Mutating a minibinder against a bacterial HicB family antitoxin

The surface this binder covered ran along an aspartate-bearing helix of the target, with strands and loops on one side and a proline-containing tail on the other. The target was a HicB family antitoxin from a type II toxin-antitoxin system, and the binder had 94 residues. All the structures and outcomes here were predicted, and none came from an experiment.

Target sequence: MEGMTYKGFTVRIAVDERDDLFVGRILGLQQIVSFEAKRLEELMPAFQSAIDDYLSDFEACRGLPIP

Starting binder: SEELVRLGREIFRDMERFSREFPFMGFEPEPPPGPGASLEEYAAWGVEMLMKMANLTEPKRPVPERELRRALRVNKEIRRKLRRFLEMIRRLLQ

Predicted structure:
């Protein structure tokens, strides 16, 4: 759904007609962070999960020795 | 801790399987430090692997989107284990 925002991130949604899926791409990031959902109502949870997963990687490294 | 060493080895095996199953991602995992290594050494390994996996979002050759999505799902599960691994180390260092 257009206008989805979570923790300051926004998303571009496309339809994959071959697999009958919604595919989201998080905007404003250099790396690819994406998600998929079969149904419209699953888009927001999938979007939130993708963002939380992305942020958790950085939190897990906080305060630890950097290689 | 025996639990940390075992989890590190489990994660390494998962990463090796990922590399074999999704060769188009071009990922080459590194083994964890030996069992006598310091917590700092394990932390450095874990941070490096997590960052490498987190940045591993583009295939080295064209592949069907379905296959890329599958690789990224497995990537996510491995990163979840890496985060748990690092949390264990964080607690032990406090």
């Amino acid at each position: 759904m257009e206008g989805m925002t979570y923790k300051g991130f926004t998303v571009r949604i496309a339809v994959d007609e071959r697999d009958d899926l919604f595919v989201g791409r998080i905007l404003g990031l250099q790396q690819i962070v994406s998600f998929e959902a079969k149904r419209l109502e699953e888009l927001m949870p999938a979007f939130q999960s993708a963002i939380d997963d992305y942020l958790s990687d950085f939190e897990a490294c906080r305060g630890l020795p950097i290689p | 801790s025996e639990e940390l060493v075992r989890l590190g080895r489990e994660i390494f095996r998962d990463m090796e399987r990922f590399s074999r199953e999704f060769p188009f991602m071009g990922f080459e995992p590194e083994p964890p430090p030996g069992p006598g290594a310091s917590l700092e050494e394990y932390a450095a390994w874990g941070v490096e692997m997590l960052m490498k996996m987190a940045n591993l979002t583009e295939p080295k050759r064209p592949v069907p989107e379905r296959e890329l999505r599958r690789a990224l799902r497995v990537n996510k599960e491995i990163r979840r284990k890496l985060r748990r691994f690092l949390e264990m180390i964080r607690r032990l260092l406090q």

Each variant added one mutation to the current lead, initially the starting binder, and was compared with it.

R79A changed the binder's Arg79, on helix 3, which formed salt bridges with the target's Asp53 and Asp57. Modelled against the target, it showed a large loss in affinity. The variant could not be placed reliably, probably because alanine had neither the reach nor the charge to pair with those carboxylates.

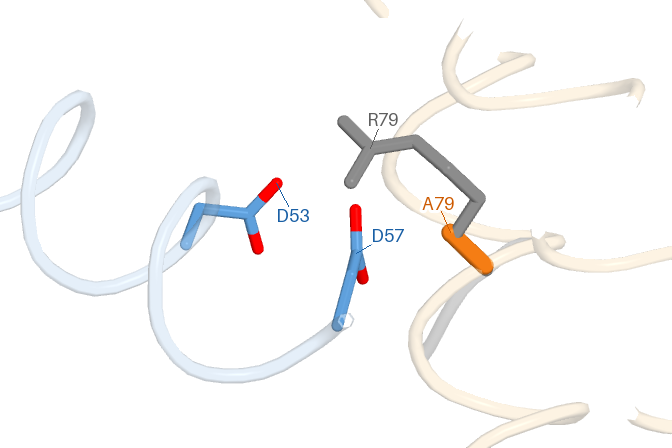
R79A overlaid on the earlier pose near Asp53 and Asp57, with the old side chain gray, the new one orange and target residues blue. The close-ups each come from a single predicted structure, whose polar contacts are dashed; the description keeps to bonds found in a majority of the models.

L50K replaced the binder's Leu50, on helix 2, which lay against the target's Asp57. As a result, predicted affinity fell sharply. No trustworthy pose emerged. Lysine beside an aspartate looked attractive on paper, but the position may have needed a nonpolar side chain.

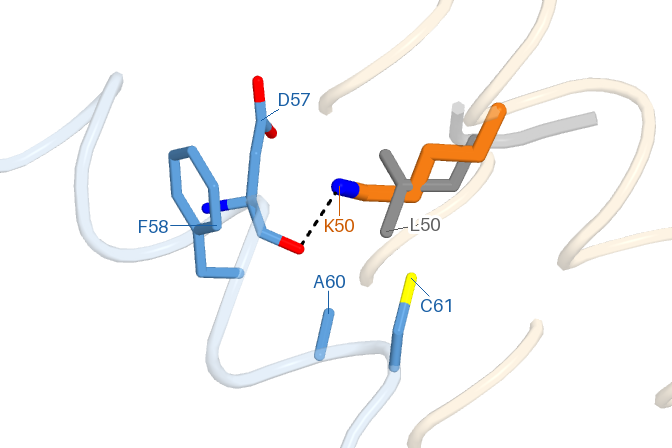
L50K with target residues Asp57, Phe58, Ala60 and Cys61.

R90Y altered the binder's Arg90, on helix 3, which hydrogen-bonded to the target's backbone at Glu59, Ala60 and Arg62. Adding it was expected to weaken binding. Tyrosine touched Ala60 and Gly63 but kept only the Ala60 hydrogen bond. Arginine's several donors likely suited the carbonyls at this helix end better than a lone hydroxyl.

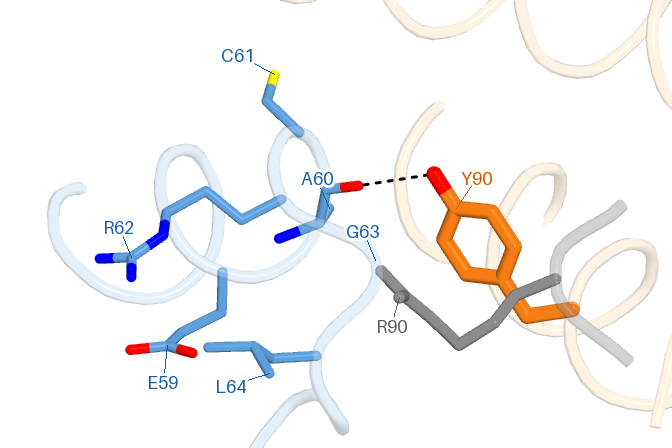
R90Y beside the target stretch from Glu59 to Leu64.

K76R swapped the binder's Lys76, on helix 3, which rested on the target's Asp53. It was predicted to enhance affinity and became the current lead. Arginine formed a salt bridge with Asp53, hydrogen-bonded to Ser49 and touched Ala50. With the charge unchanged, the gain plausibly came from a longer, broader head group engaging several neighbors at once.

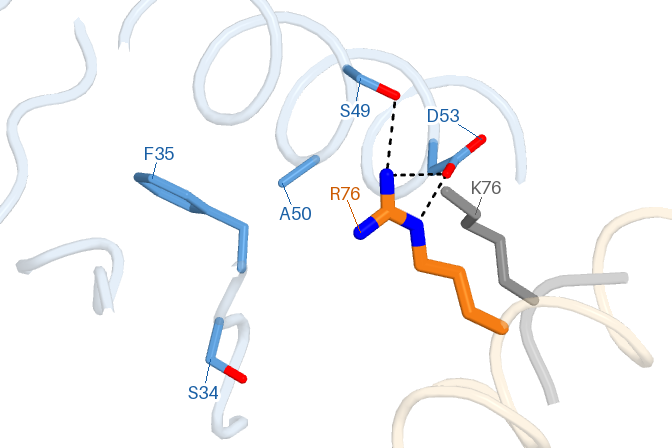
K76R with target residues Ser34, Phe35, Ser49, Ala50 and Asp53.

E28K reversed the charge of the binder's Glu28, a loop residue with no consistent target contact. The takeaway was that predicted binding held about steady. Lysine found no partner either, so the position was probably too remote to matter.

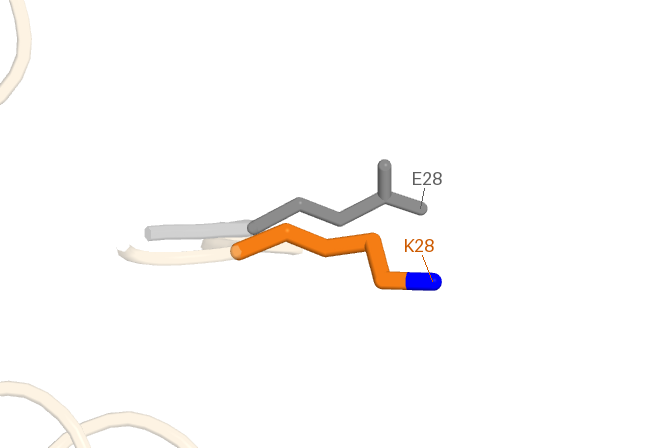
E28K, with no target residue near enough to draw.

T57L changed the binder's Thr57, in the loop between helices 2 and 3, which touched the target's Gln31 and Ile32 and hydrogen-bonded to the Ile32 backbone. Modelled against the target, it showed little change in affinity. Leucine leaned on Gln30 instead, while the binder's Leu56 gained a backbone hydrogen bond with Ile32 and its Glu58 paired with the target's Arg25. Gains and losses may have cancelled.

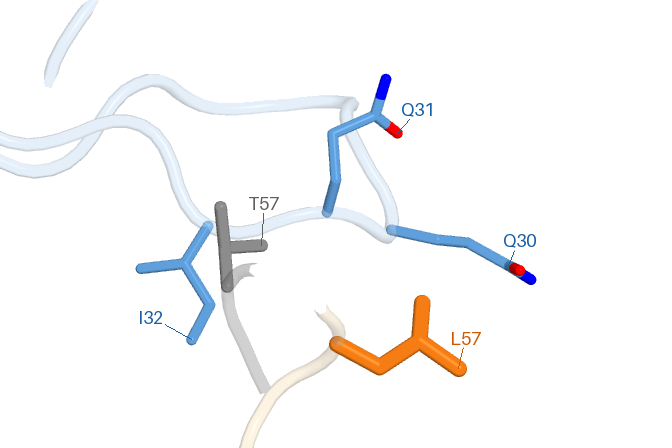
T57L near target Gln30, Gln31 and Ile32, with the old binder overlaid on the new pose.

A44R enlarged the binder's Ala44, on helix 2, which only grazed the target's Pro65 and Pro67. Predicted affinity held roughly level as a result. Arginine lay against Pro67, which offered no charged side chain to pair with, so the extra length apparently added little.

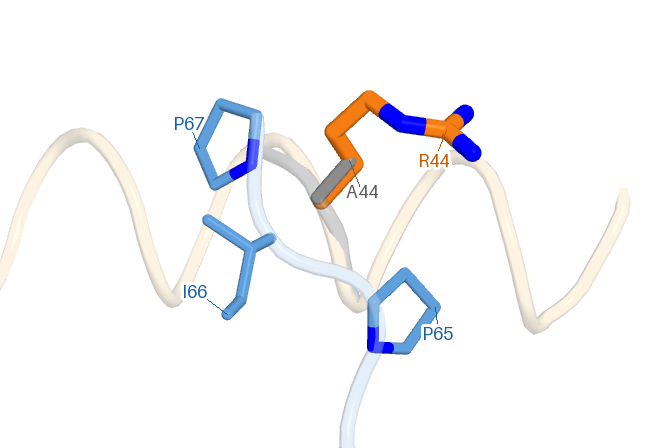
A44R beside target Pro65, Ile66 and Pro67.

L50K was then tried on the lead carrying K76R, where the binder's Leu50 touched the target's Asp57 and Cys61. Adding it was expected to make binding much weaker. This time lysine formed a salt bridge and a backbone hydrogen bond with Asp57, but the Cys61 contact vanished, as did the bond between the binder's Arg76 and the target's Ser49. Both results suggested that burying a charge here cost more than an ion pair could repay.

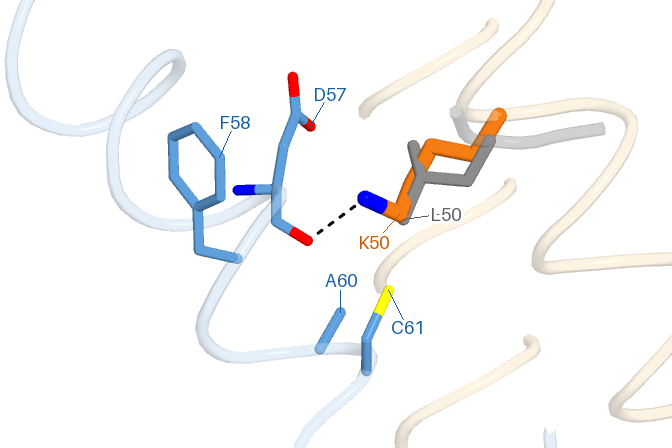
L50K in the K76R background, with target Asp57, Phe58, Ala60 and Cys61.

R79S returned to the binder's Arg79, which in the current lead lay against the target's Asp57 and formed a salt bridge with it. The variant was predicted to lower affinity greatly. Its placement was uncertain, and a short, neutral hydroxyl presumably could not substitute for the ion pair.

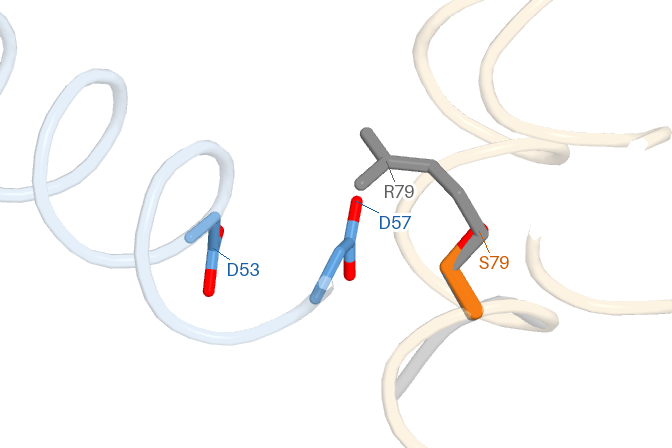
R79S overlaid on the earlier pose near target Asp53 and Asp57.

R79T put threonine in place of that same Asp57-binding arginine. The takeaway was that predicted binding deteriorated badly. Again there was no dependable pose. All three replacements were short and uncharged, so they pointed to a need for reach, positive charge or both, without separating the two.

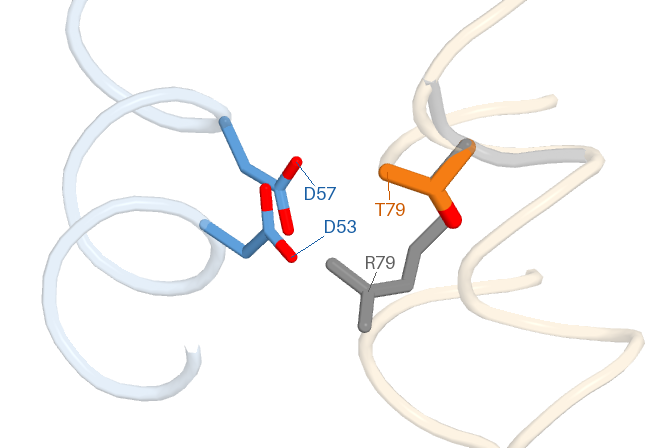
R79T overlaid on the earlier pose beside target Asp53 and Asp57.

L86H replaced the binder's Leu86, on helix 3, which nestled against the target's Ala60 and Leu64. Modelled against the target, it showed a large loss in affinity. Histidine kept Leu64 but lost Ala60, and its flat, polar ring was probably a poor match for this greasy patch.

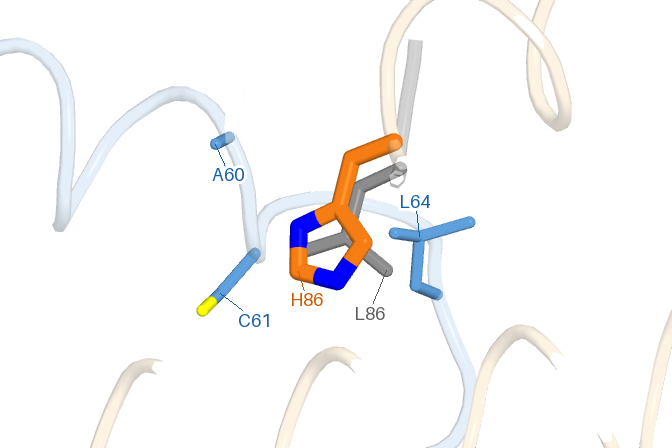
L86H with target Ala60, Cys61 and Leu64.

R83T shortened the binder's Arg83, on helix 3, which formed salt bridges with the target's Asp53 and Asp57, hydrogen-bonded to the Asp53 backbone and touched Ser56 and Ala60. Predicted affinity dropped steeply as a result. No reliable pose was found, likely because threonine could neither span that stretch of helix nor complement its charge.

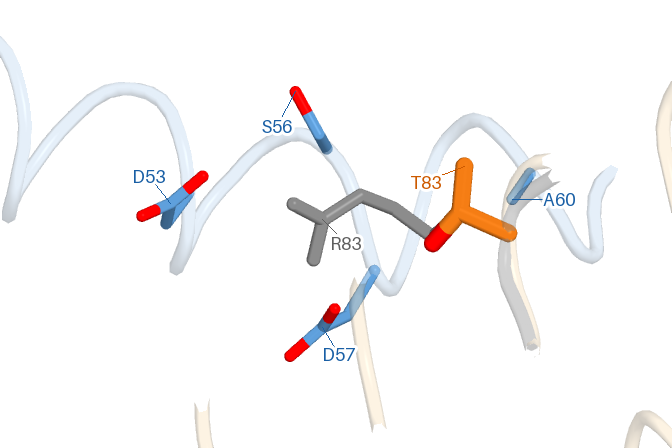
R83T overlaid on the earlier pose with target Asp53, Ser56, Asp57 and Ala60.

E40L changed the binder's Glu40, on helix 2, which rested on the target's Pro65. Adding it was expected to weaken binding. Leucine still touched Pro65, but the binder's Val47 lost the target's Leu64, and its Arg90 lost a hydrogen bond to Glu59. The interface may have shifted, though the local contact did not explain the decline.

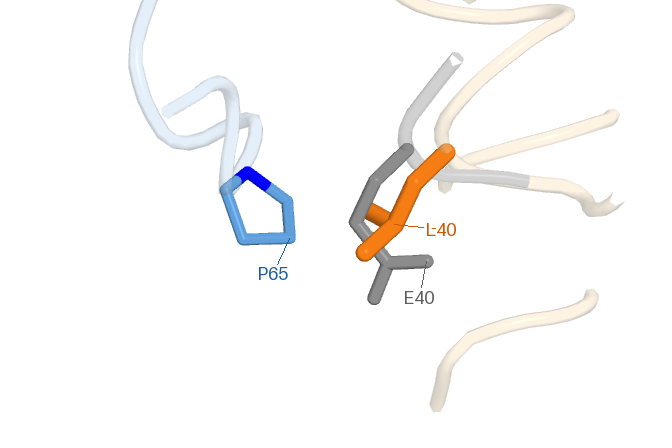
E40L next to target Pro65.

E65R reversed the charge of the binder's Glu65, on helix 3, which had no lasting target contact. It was predicted to leave affinity about the same. Arginine paired with the target's Asp16 but also approached its Arg18, and that repulsion may have offset the attraction.

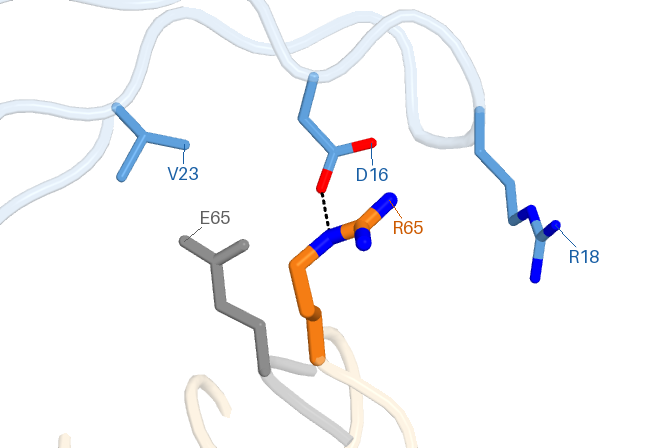
E65R with target Asp16, Arg18 and Val23.

A43G trimmed the binder's Ala43, on helix 2, which touched the target's Pro65. The takeaway was that predicted binding stayed roughly steady. Glycine only brushed the proline, suggesting that the methyl group had contributed little.

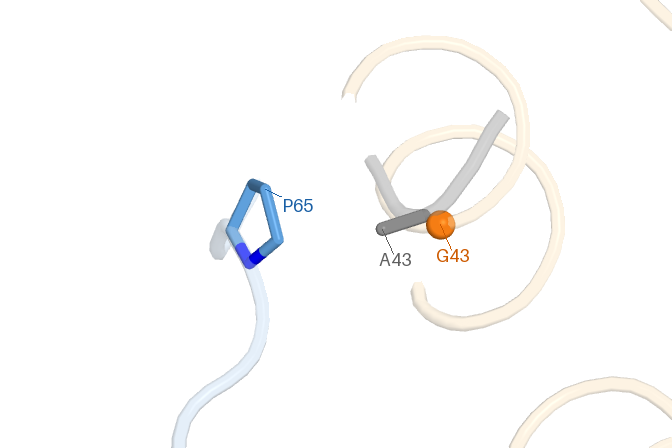
A43G beside target Pro65.

E58D shortened the binder's Glu58, in the loop between helices 2 and 3, which just skimmed the target's Ile32. Modelled against the target, it showed a large gain in affinity and became the current lead. Aspartate formed a salt bridge with Arg25 and settled against Ile32. The binder's Leu56 gained a backbone hydrogen bond with Ile32 and its Met51 reached the target's Phe58, while its Thr57 lost its contacts. T57L had produced an Arg25 pairing and the same backbone bond without benefit, so the gain probably reflected how the shorter side chain seated the whole loop.

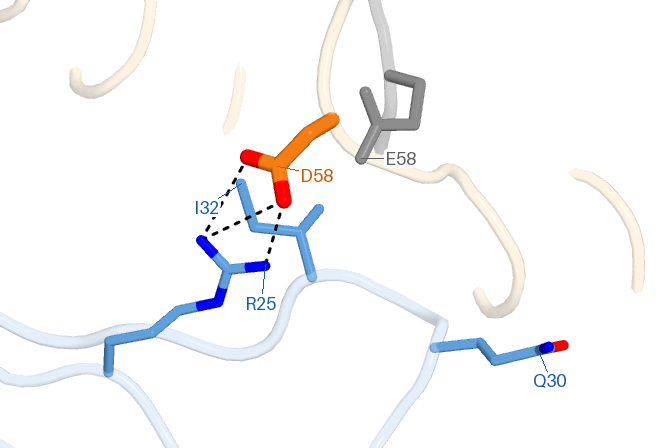
E58D with target Arg25, Gln30 and Ile32.

The best design overall carried K76R and E58D. It was predicted to bind far better than the start, with a confidently modelled interface.

Final binder: SEELVRLGREIFRDMERFSREFPFMGFEPEPPPGPGASLEEYAAWGVEMLMKMANLTDPKRPVPERELRRALRVNREIRRKLRRFLEMIRRLLQ

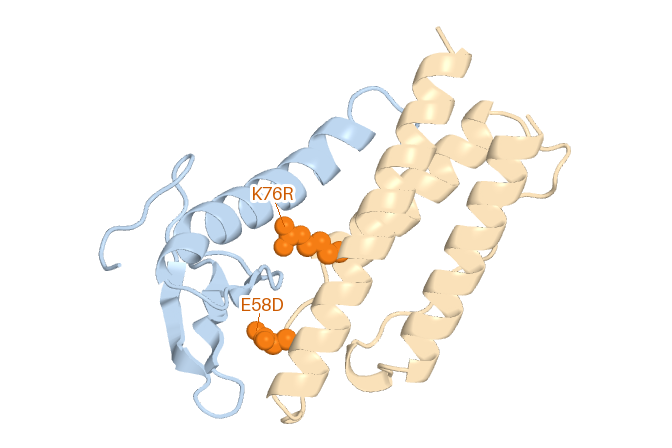
The final complex, with the target pale blue, the binder pale orange and the K76R and E58D side chains as orange spheres.

Taken together, the predictions favored arginines at binder positions 76, 79 and 83 facing the target's Asp53 and Asp57, and another at 90 meeting the backbone at the end of that helix. They favored leucine at binder positions 50 and 86, against the target's Cys61 and its Ala60 and Leu64 respectively, and aspartate at 58 beside the target's Arg25 and Ile32. Binder positions 28, 43, 44, 57 and 65 tolerated the one change tried at each. The choices to avoid were short, neutral side chains at 79 or 83, lysine at 50, histidine at 86 and, less severely, tyrosine at 90 or leucine at 40.